# Substitutions in an antibody Fv modelled against a DUF2922 domain-containing protein

The starting design was an antibody Fv that sat with both chains against a DUF2922 domain-containing protein from Acetobacterium.

Target sequence: MAANTILQLTFKRSDLKTTTMSITNPKPGLTVDAVNTAMAGIIAKNIFAPDGMDLISKAKAELVVTDTTSFSMS

Starting design: VH: EVKLLESGGGLVQPGGSLKLSCAASGFSIDDYIMNWVRQAPGKGLEWIGEIDPLINWKNYTPSLKDKFIISRDNAKNTLYLQMIKVRSEDTALYYCVRELPESFDFDSWGQGTLVTVSA VL: QAVVTQESALTTSPGETVTLTCRSSTGASAGRYLVNWVQEKPDHLFTGLIGGKLSRIPGVPARFSGSLIGDKAALTITGAQTEDEAIYFCALTSLDFTVFGGGTKLTVL

Modelled complex:
């Protein structure tokens, strides 16, 4: 079974809009604590971003798994 | 004692591939942000990219992101840099660098491994 | 892509205080970045000095300090010593990107 896994992290911005980051092939066996800590670290780095876009809070995190079944055509 | 030892450098032809290793001791790479940085002859430092310990988020210098793949093997406590379709401008010393995940300190540097790309 | 600018060379004397600076080409204040300072000695020996939150990395002599001065990041050596002759790089880090400056060659005469 071939599965593609993407971790999607959604943050609230200082302009009250949201932004979503996608991490391909994330670490296996993710825990809520690891994801929460990673998102806090991203916010900590972003408050120093040069473009004026500040992330202010976590909005949601989703693990998206896509299974592909291929049918042989003859 | 914290130690980082890069290896796998050498001569490679343009268009070739090379996989660099960084063996870590005195700490677990699963607890730190790990970085690759290079220095071409007579040039300054160029950040290649990073991999985080919590979710495996990888970031690269935009011009390099399709040329290099960062990975890690926690069981071997080793960081890797896969170089793809190398060109002469990829000739450099390649360093792995440990970064603290809370304070973001680049606190430990390896001695580097030399990659020479020549026809 | 941001360019990080440092003085190319500075000269000081033992016992003097010297300040190296680091700025972003984007016009954004260096205070909007995480800033690291790294020392290079011969032959390609790199040592972290100042970490991303402008604190001295453990084991680094107390004469080294990091700060913000206006829109620039600064590394100050209070009471320079002859062994401080080296190349000093700053690194500015944003969310998904780090850029090193060109390095400052410090000569101590």
């Amino acid at each position: 079974m071939a599965a593609n896994t993407i971790l999607q992290l959604t943050f609230k911005r200082s302009d009250l809009k949201t932004t979503t980051m996608s991490i391909t092939n994330p670490k296996p066996g993710l825990t809520v604590d690891a994801v929460n800590t990673a998102m806090a670290g991203i916010i900590a780095k972003n408050i120093f971003a040069p473009d004026g876009m500040d992330l202010i809070s976590k909005a949601k995190a989703e693990l998206v798994v896509t299974d592909t079944t291929s049918f042989s055509m003859s | 004692e914290v130690k980082l030892l890069e290896s796998g450098g050498g001569l490679v032809q343009p268009g070739g591939s090379l996989k660099l290793s960084c063996a870590a001791s005195g700490f677990s790479i699963d607890d730190y942000i790990m970085n690759w940085v290079r220095q071409a002859p007579g040039k300054g430092l160029e950040w290649i990219g990073e991999i985080d310990p919590l979710i495996n988020w990888k970031n690269y210098t935009p011009s390099l992101k399709d040329k290099f793949i960062i990975s890690r093997d926690n069981a071997k406590n080793t960081l890797y840099l896969q170089m793809i379709k190398v060109r002469s401008e990829d000739t450099a010393l390649y360093y792995c660098v440990r970064e603290l995940p809370e304070s973001f300190d680049f606190d430990s540097w390896g001695q580097g491994t030399l990659v020479t790309v020549s026809a | 892509q941001a360019v990080v600018t440092q003085e190319s060379a500075l000269t000081t004397s033992p016992g003097e205080t010297v300040t190296l600076t680091c700025r972003s080409s984007t016009g954004a204040s260096a205070g909007r970045y995480l800033v690291n300072w790294v020392q290079e000695k011969p032959d390609h020996l790199f040592t972290g000095l100042i970490g991303g939150k402008l604190s001295r990395i453990p084991g680094v002599p107390a004469r080294f300090s990091g700060s913000l001065i206006g829109d620039k990041a600064a590394l100050t050596i209070t009471g320079a010593q002859t062994e401080d002759e080296a190349i000093y790089f700053c690194a500015l880090t944003s969310l998904d990107f780090t850029v090193f400056g060109g390095g400052t060659k410090l000569t101590v005469l």

All structures and changes in binding reported here were predicted, not measured. Residues were numbered sequentially along each chain, without an antibody numbering scheme.

Heavy-chain Leu54, Ile55 and Trp57 in CDR-H2 covered a hydrophobic target surface that included Met21, Ile23, Ala38 and Ile42. Target Lys27 formed a salt bridge with heavy-chain Asp30 and hydrogen bonds with the CDR-H2 backbone. Target Lys45 paired with heavy-chain Glu50 and Glu99 and lay against heavy-chain Phe104. Light-chain CDR-L1 met the target loop around Phe48. Each mutant was compared with the parent, meaning the best design up to that point.

## Light-chain Y33I

The Y33I mutant's predicted affinity for the target decreased. Tyr33 had rested against target Pro50 and shared a backbone hydrogen bond with Phe48, whereas isoleucine made no lasting contact. A flat ring probably suited the proline better than a branched side chain.

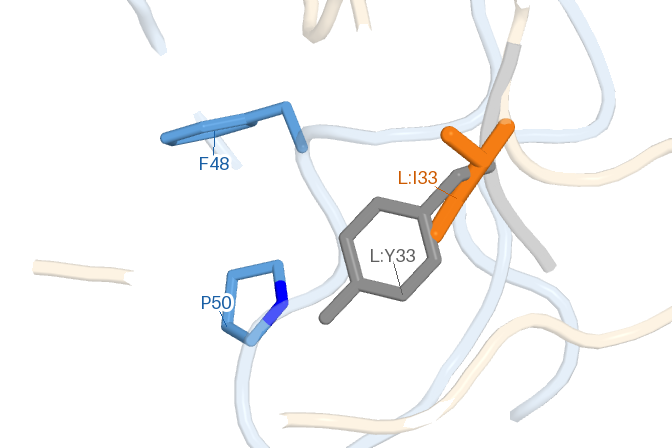
Light-chain Y33I near target Phe48 and Pro50, with the old side chain gray, the new one orange and target residues blue. The close-ups each come from a single predicted structure, whose polar contacts are dashed; only those that persist from model to model count as bonds in the text.

## Heavy-chain D30W

After D30W, the binder showed a predicted loss in affinity relative to the parent. Tryptophan could not be placed reliably, and it lacked the charge for the CDR-H1 salt bridge to target Lys27, a likely reason for the loss.

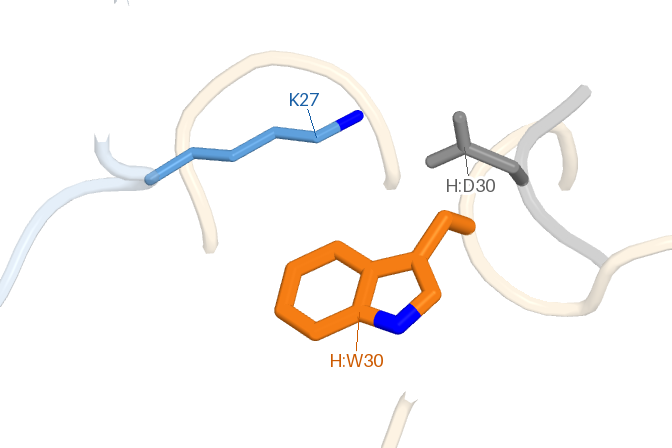
Heavy-chain D30W with target Lys27.

## Heavy-chain W57A

The W57A substitution loosened the binder's modelled grip. Trp57 had spanned target Met21, Ile23 and Ile42, but alanine reached only Ile23, probably leaving too much of this nonpolar patch uncovered.

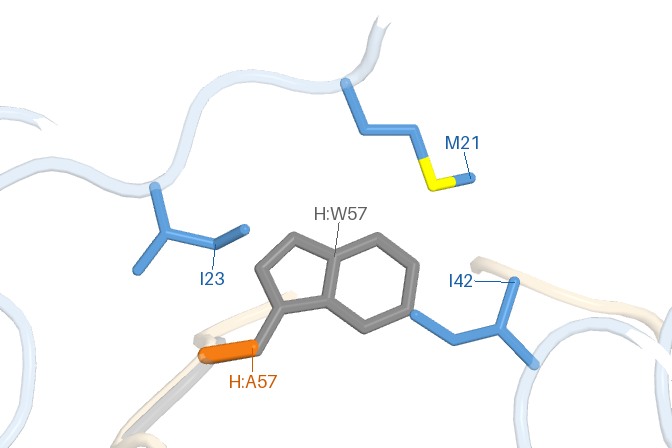
Heavy-chain W57A with target Met21, Ile23 and Ile42.

## Light-chain G31Y

Under G31Y, computed affinity hardly moved, and the parent was kept. Glycine and tyrosine both merely grazed target Phe48, so the added CDR-L1 ring found little use. Heavy-chain Phe104 lost contact with target Ala44.

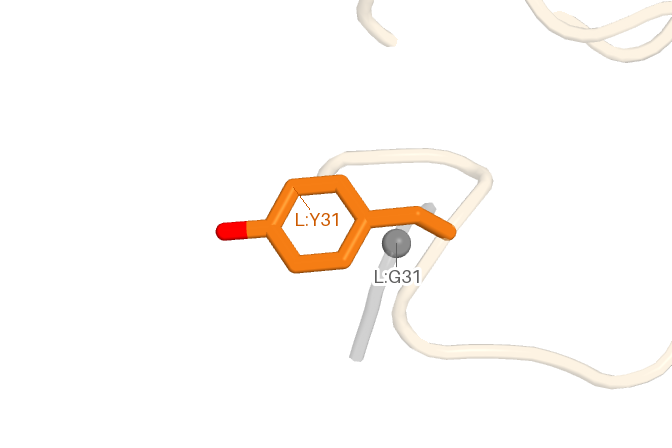
Light-chain G31Y, with no target residue near enough to be drawn.

## Heavy-chain F104G with light-chain T26V and S94T

Predicted affinity decreased for the mutant combining F104G, T26V and S94T. Glycine removed the CDR-H3 ring that had met target Ala44 and Lys45. Light-chain Val26 made no stable contact, and Thr94 only marginal ones. The binder shifted and lost its CDR-H2 backbone hydrogen bonds to target Lys27. The missing ring was a plausible cause, although it was not isolated.

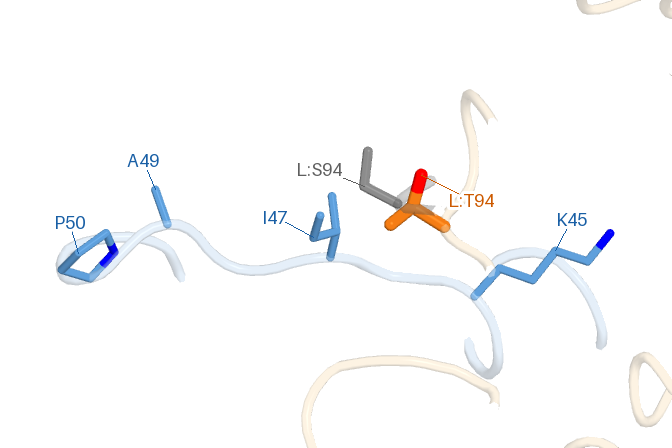
Light-chain S94T with target Lys45, Ile47, Ala49 and Pro50.

## Heavy-chain P101Y and S103G with light-chain T93E

After P101Y, S103G and T93E, expected affinity was about level with the parent, which was retained. Heavy-chain Tyr101 reached target Thr37, and light-chain Glu93 gained a salt bridge to target Lys45, while heavy-chain Gly103 remained unengaged. Loss of the CDR-H2 backbone bonds to target Lys27 may have offset these gains.

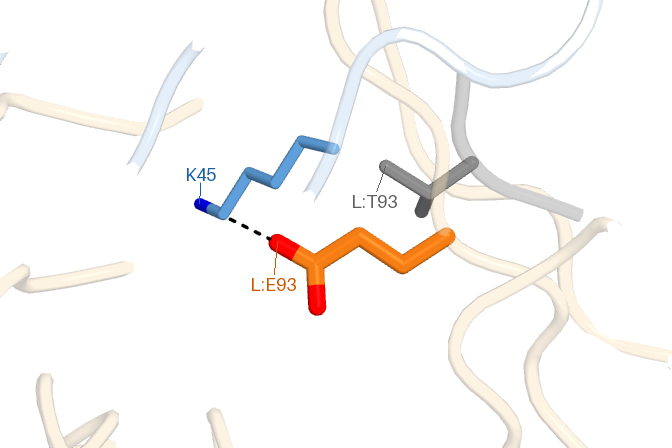
Light-chain T93E with target Lys45.

## Heavy-chain F104D with light-chain S94N and L95Y

Together, F104D, S94N and L95Y weakened the predicted hold on the target. Light-chain Asn94 stayed peripheral, while Tyr95 extended its position's contacts from target Ile42 to Met21, Lys45 and Asn46. Heavy-chain Asp104 traded packing for a salt bridge to target Lys45, but heavy-chain Glu50 lost its own, suggesting little net gain in charge pairing.

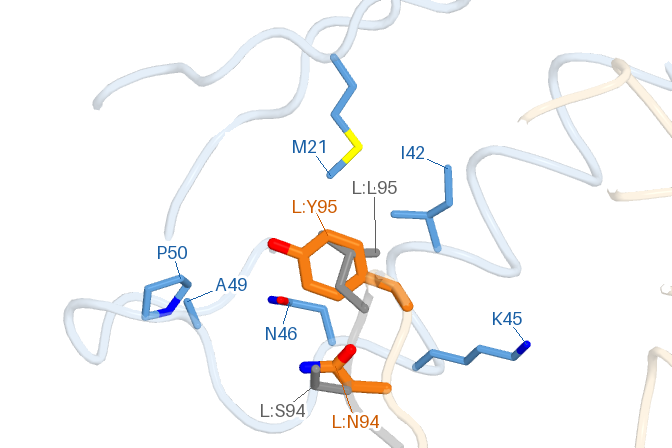
Light-chain L95Y and S94N with target Met21, Ile42, Lys45 and Asn46.

## Heavy-chain F104D

Under F104D alone, computed affinity moved downward. Aspartate had no dependable placement where phenylalanine had lain against target Ala44 and Lys45. Lysine has a long hydrocarbon stem, and covering it may have mattered more here than supplying another acid.

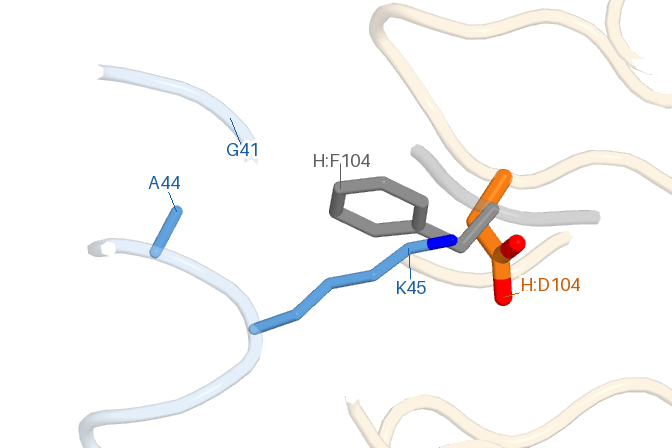
Heavy-chain F104D with target Gly41, Ala44 and Lys45.

## Heavy-chain F104L with light-chain Y33P

The predicted affinity of the F104L and Y33P mutant decreased sharply. The aromatic rings facing target Lys45 and Pro50 were both removed, and proline also constrains the backbone and lacks an amide hydrogen. Neither new residue could be located with certainty, and their effects could not be separated.

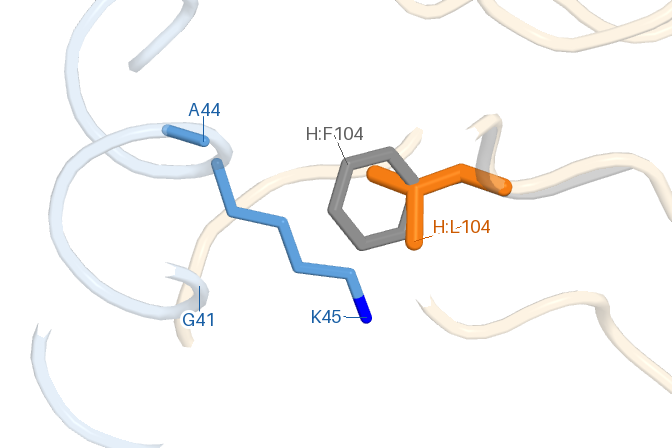
Heavy-chain F104L laid onto the parent's pose, with target Gly41, Ala44 and Lys45.

## Heavy-chain I33L with light-chain R32P

After I33L and R32P, modelled affinity roughly matched the parent's, and neither was adopted. Heavy-chain residue 33 still only brushed target Lys45. Light-chain Pro32 gave up arginine's salt bridge to target Asp54 and hydrogen bonds to Ile47 and Ala49. Light-chain Thr93 gained contact with target Lys45, but the contacts did not readily explain this tolerance.

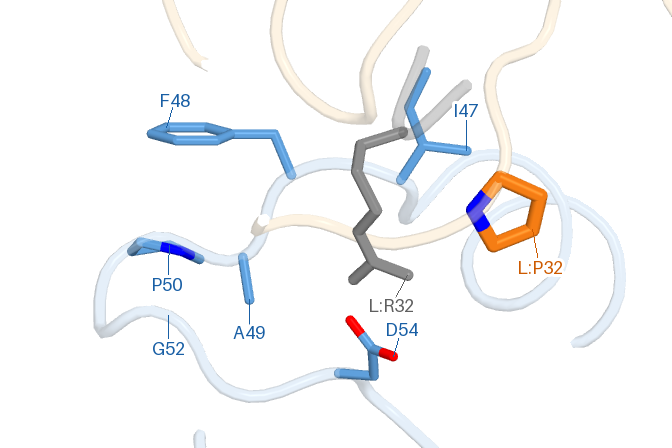
Light-chain R32P with target Ile47, Phe48, Ala49 and Asp54.

## Heavy-chain I55F and W57L with light-chain R32L

Introducing I55F, W57L and R32L greatly loosened the predicted grip. None of the new residues had a well-defined position. Heavy-chain Ile55 had nestled among target Leu7, Ile23, Leu30 and Ala38, where phenylalanine may have been too bulky, although either accompanying substitution could have contributed.

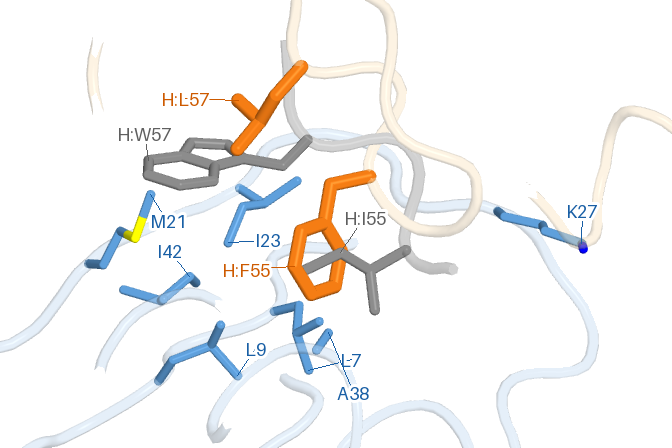
Heavy-chain I55F and W57L with target Leu7, Met21, Ile23, Ala38 and Ile42.

## Heavy-chain W57M

Under W57M, predicted affinity moved upward, and this mutant became the parent. Methionine lost contact with target Met21 but kept Ile23 and, unlike alanine, Ile42. The contacts alone did not explain the gain; a flexible, unbranched chain may have fitted the isoleucines better than a rigid ring.

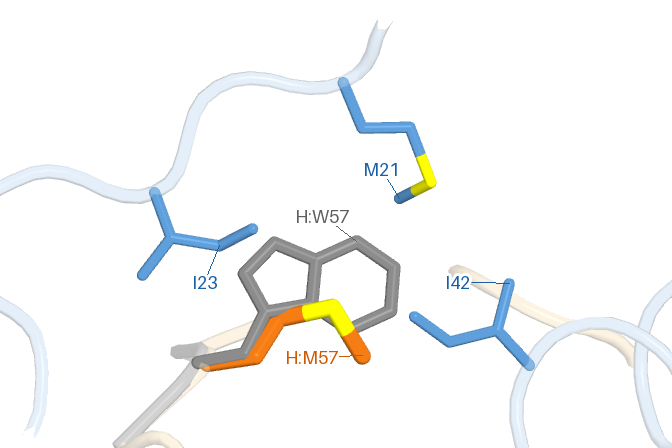
Heavy-chain W57M with target Met21, Ile23 and Ile42.

## Heavy-chain F104N with light-chain T26S

Computed affinity fell steeply for the F104N and T26S mutant. Neither new residue was reliably placed. Because light-chain Thr26 had made no persistent target contact, the likelier cause was exchanging the heavy-chain ring beside target Ala44 and Lys45 for a small polar group.

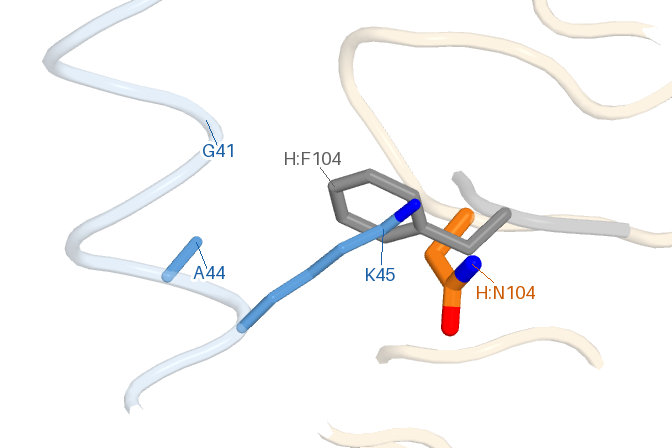
Heavy-chain F104N with target Gly41, Ala44 and Lys45.

## Light-chain F97Y

After F97Y, predicted affinity was on a par with the parent, which was kept. Neither ring engaged the target consistently from this CDR-L3 position, so the added hydroxyl apparently had little to offer.

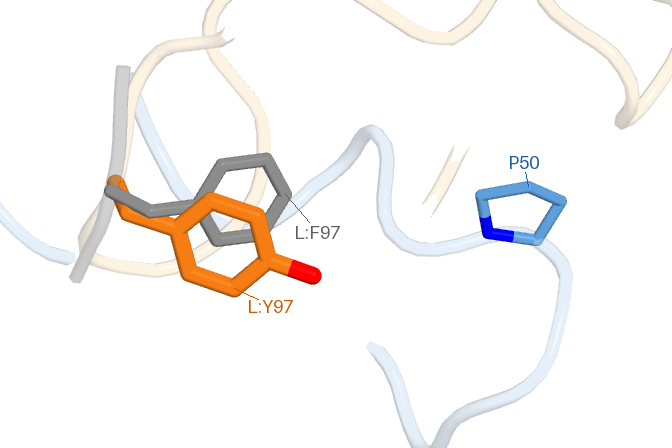
Light-chain F97Y with target Pro50.

## Heavy-chain P53E

The P53E substitution severely weakened the modelled hold. Glutamate only skimmed target Lys27, formed no salt bridge and lost the backbone hydrogen bond. Heavy-chain Ile55 also lost its bond to that lysine and its contact with target Leu30, while heavy-chain Leu54 left target Ala38. Proline had probably shaped CDR-H2 for these interactions.

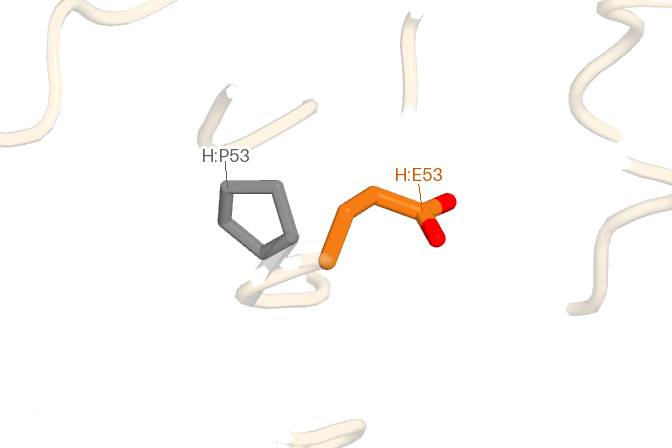
Heavy-chain P53E, with no target residue near enough to be drawn.

## Heavy-chain D30N with light-chain R32V

Under D30N and R32V, expected affinity declined. Heavy-chain Asn30 reduced the salt bridge with target Lys27 to a hydrogen bond. Light-chain Val32 still touched target Phe48 but lost arginine's polar links to Ile47, Ala49 and Asp54. The earlier tolerance of R32P pointed toward D30N as the cause, without establishing it.

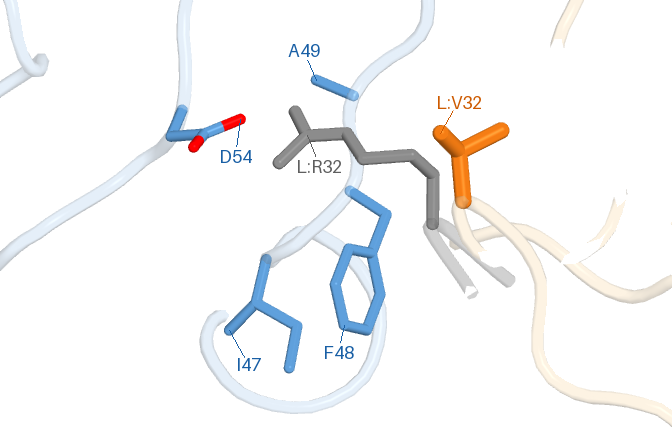
Light-chain R32V with target Ile47, Phe48, Ala49 and Asp54.

## Light-chain T93D and L95W

The T93D and L95W mutant's predicted affinity increased, making it the new parent. In CDR-L3, Asp93 turned a glancing contact with target Lys45 into a salt bridge, while heavy-chain Glu50 lost its bridge. Light-chain Trp95 kept the contacts that leucine made in the parent, with target Met21, Ile42, Lys45 and Asn46. Both it and light-chain Ser94 gained hydrogen bonds to the target Lys45 backbone. Closer engagement of the loop probably helped, but neither substitution was tested alone.

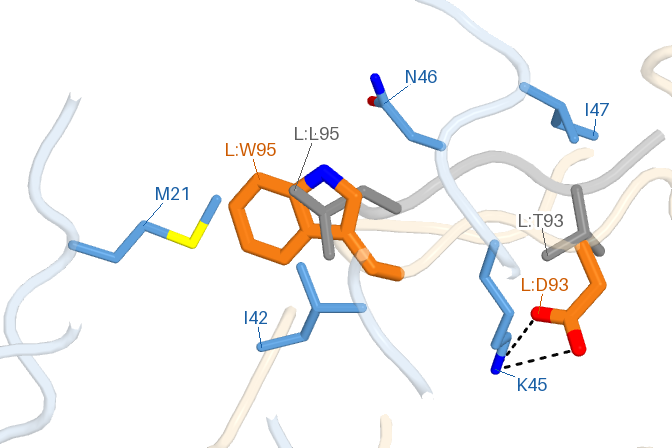
Light-chain L95W and T93D with target Met21, Ile42, Lys45 and Asn46.

## Heavy-chain N56D and F104W with light-chain V99I

After N56D, F104W and V99I, the binder showed a predicted gain in affinity, and all were carried forward. The new residues kept their predecessors' contacts with target Lys27, Lys45 and Phe48, respectively. Light-chain Asp93 lost its packing against target Lys45 but retained the salt bridge. Added negative charge near Lys27 or larger nonpolar surfaces may have helped, though the contacts singled out no cause.

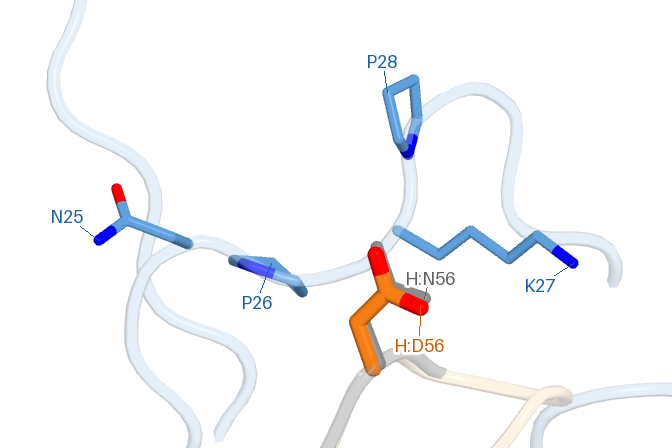
Heavy-chain N56D with target Asn25, Pro26, Lys27 and Pro28.

## The final design and the target's preferences

The best design carried heavy-chain N56D, W57M and F104W with light-chain T93D, L95W and V99I. It was predicted to bind far better than the starting design, and its interface was modelled with moderate confidence.

Final design: VH: EVKLLESGGGLVQPGGSLKLSCAASGFSIDDYIMNWVRQAPGKGLEWIGEIDPLIDMKNYTPSLKDKFIISRDNAKNTLYLQMIKVRSEDTALYYCVRELPESWDFDSWGQGTLVTVSA VL: QAVVTQESALTTSPGETVTLTCRSSTGASAGRYLVNWVQEKPDHLFTGLIGGKLSRIPGVPARFSGSLIGDKAALTITGAQTEDEAIYFCALDSWDFTIFGGGTKLTVL

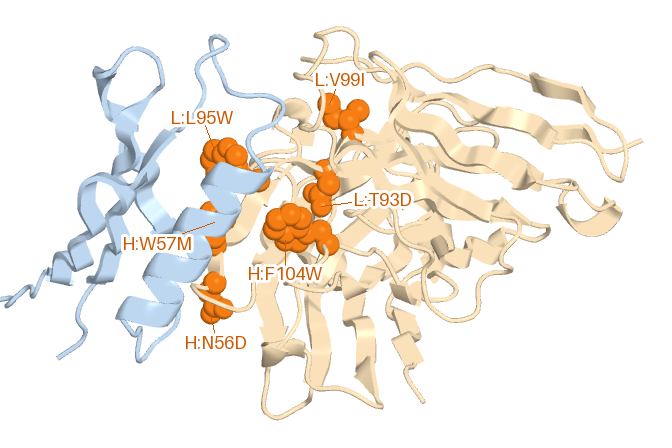
The final complex, with the target pale blue, the binder pale orange and side chains that differ from the start as orange spheres.

Around target Lys27, the predictions favored an acid at heavy-chain position 30 and proline at 53, with the CDR-H2 backbone hydrogen bonds intact. On the adjoining hydrophobic surface, they favored keeping heavy-chain Ile55 and placing methionine at 57. Target Lys45 was best served by acids at heavy-chain 99 and light-chain 93, together with large aromatic residues at heavy-chain 104 and light-chain 95. Nonpolar light-chain residues at 92, 97 and 99 lay against target Phe48. Of the adopted substitutions, only W57M was supported in isolation.

The predictions disfavored alanine at heavy-chain 57, glutamate at heavy-chain 53, and every mutant that removed the charge at heavy-chain 30 or the aromatic ring at heavy-chain 104 or light-chain 33. Adding an acid near a target lysine was unfavorable where it cost aromatic packing or backbone hydrogen bonds without compensating contacts.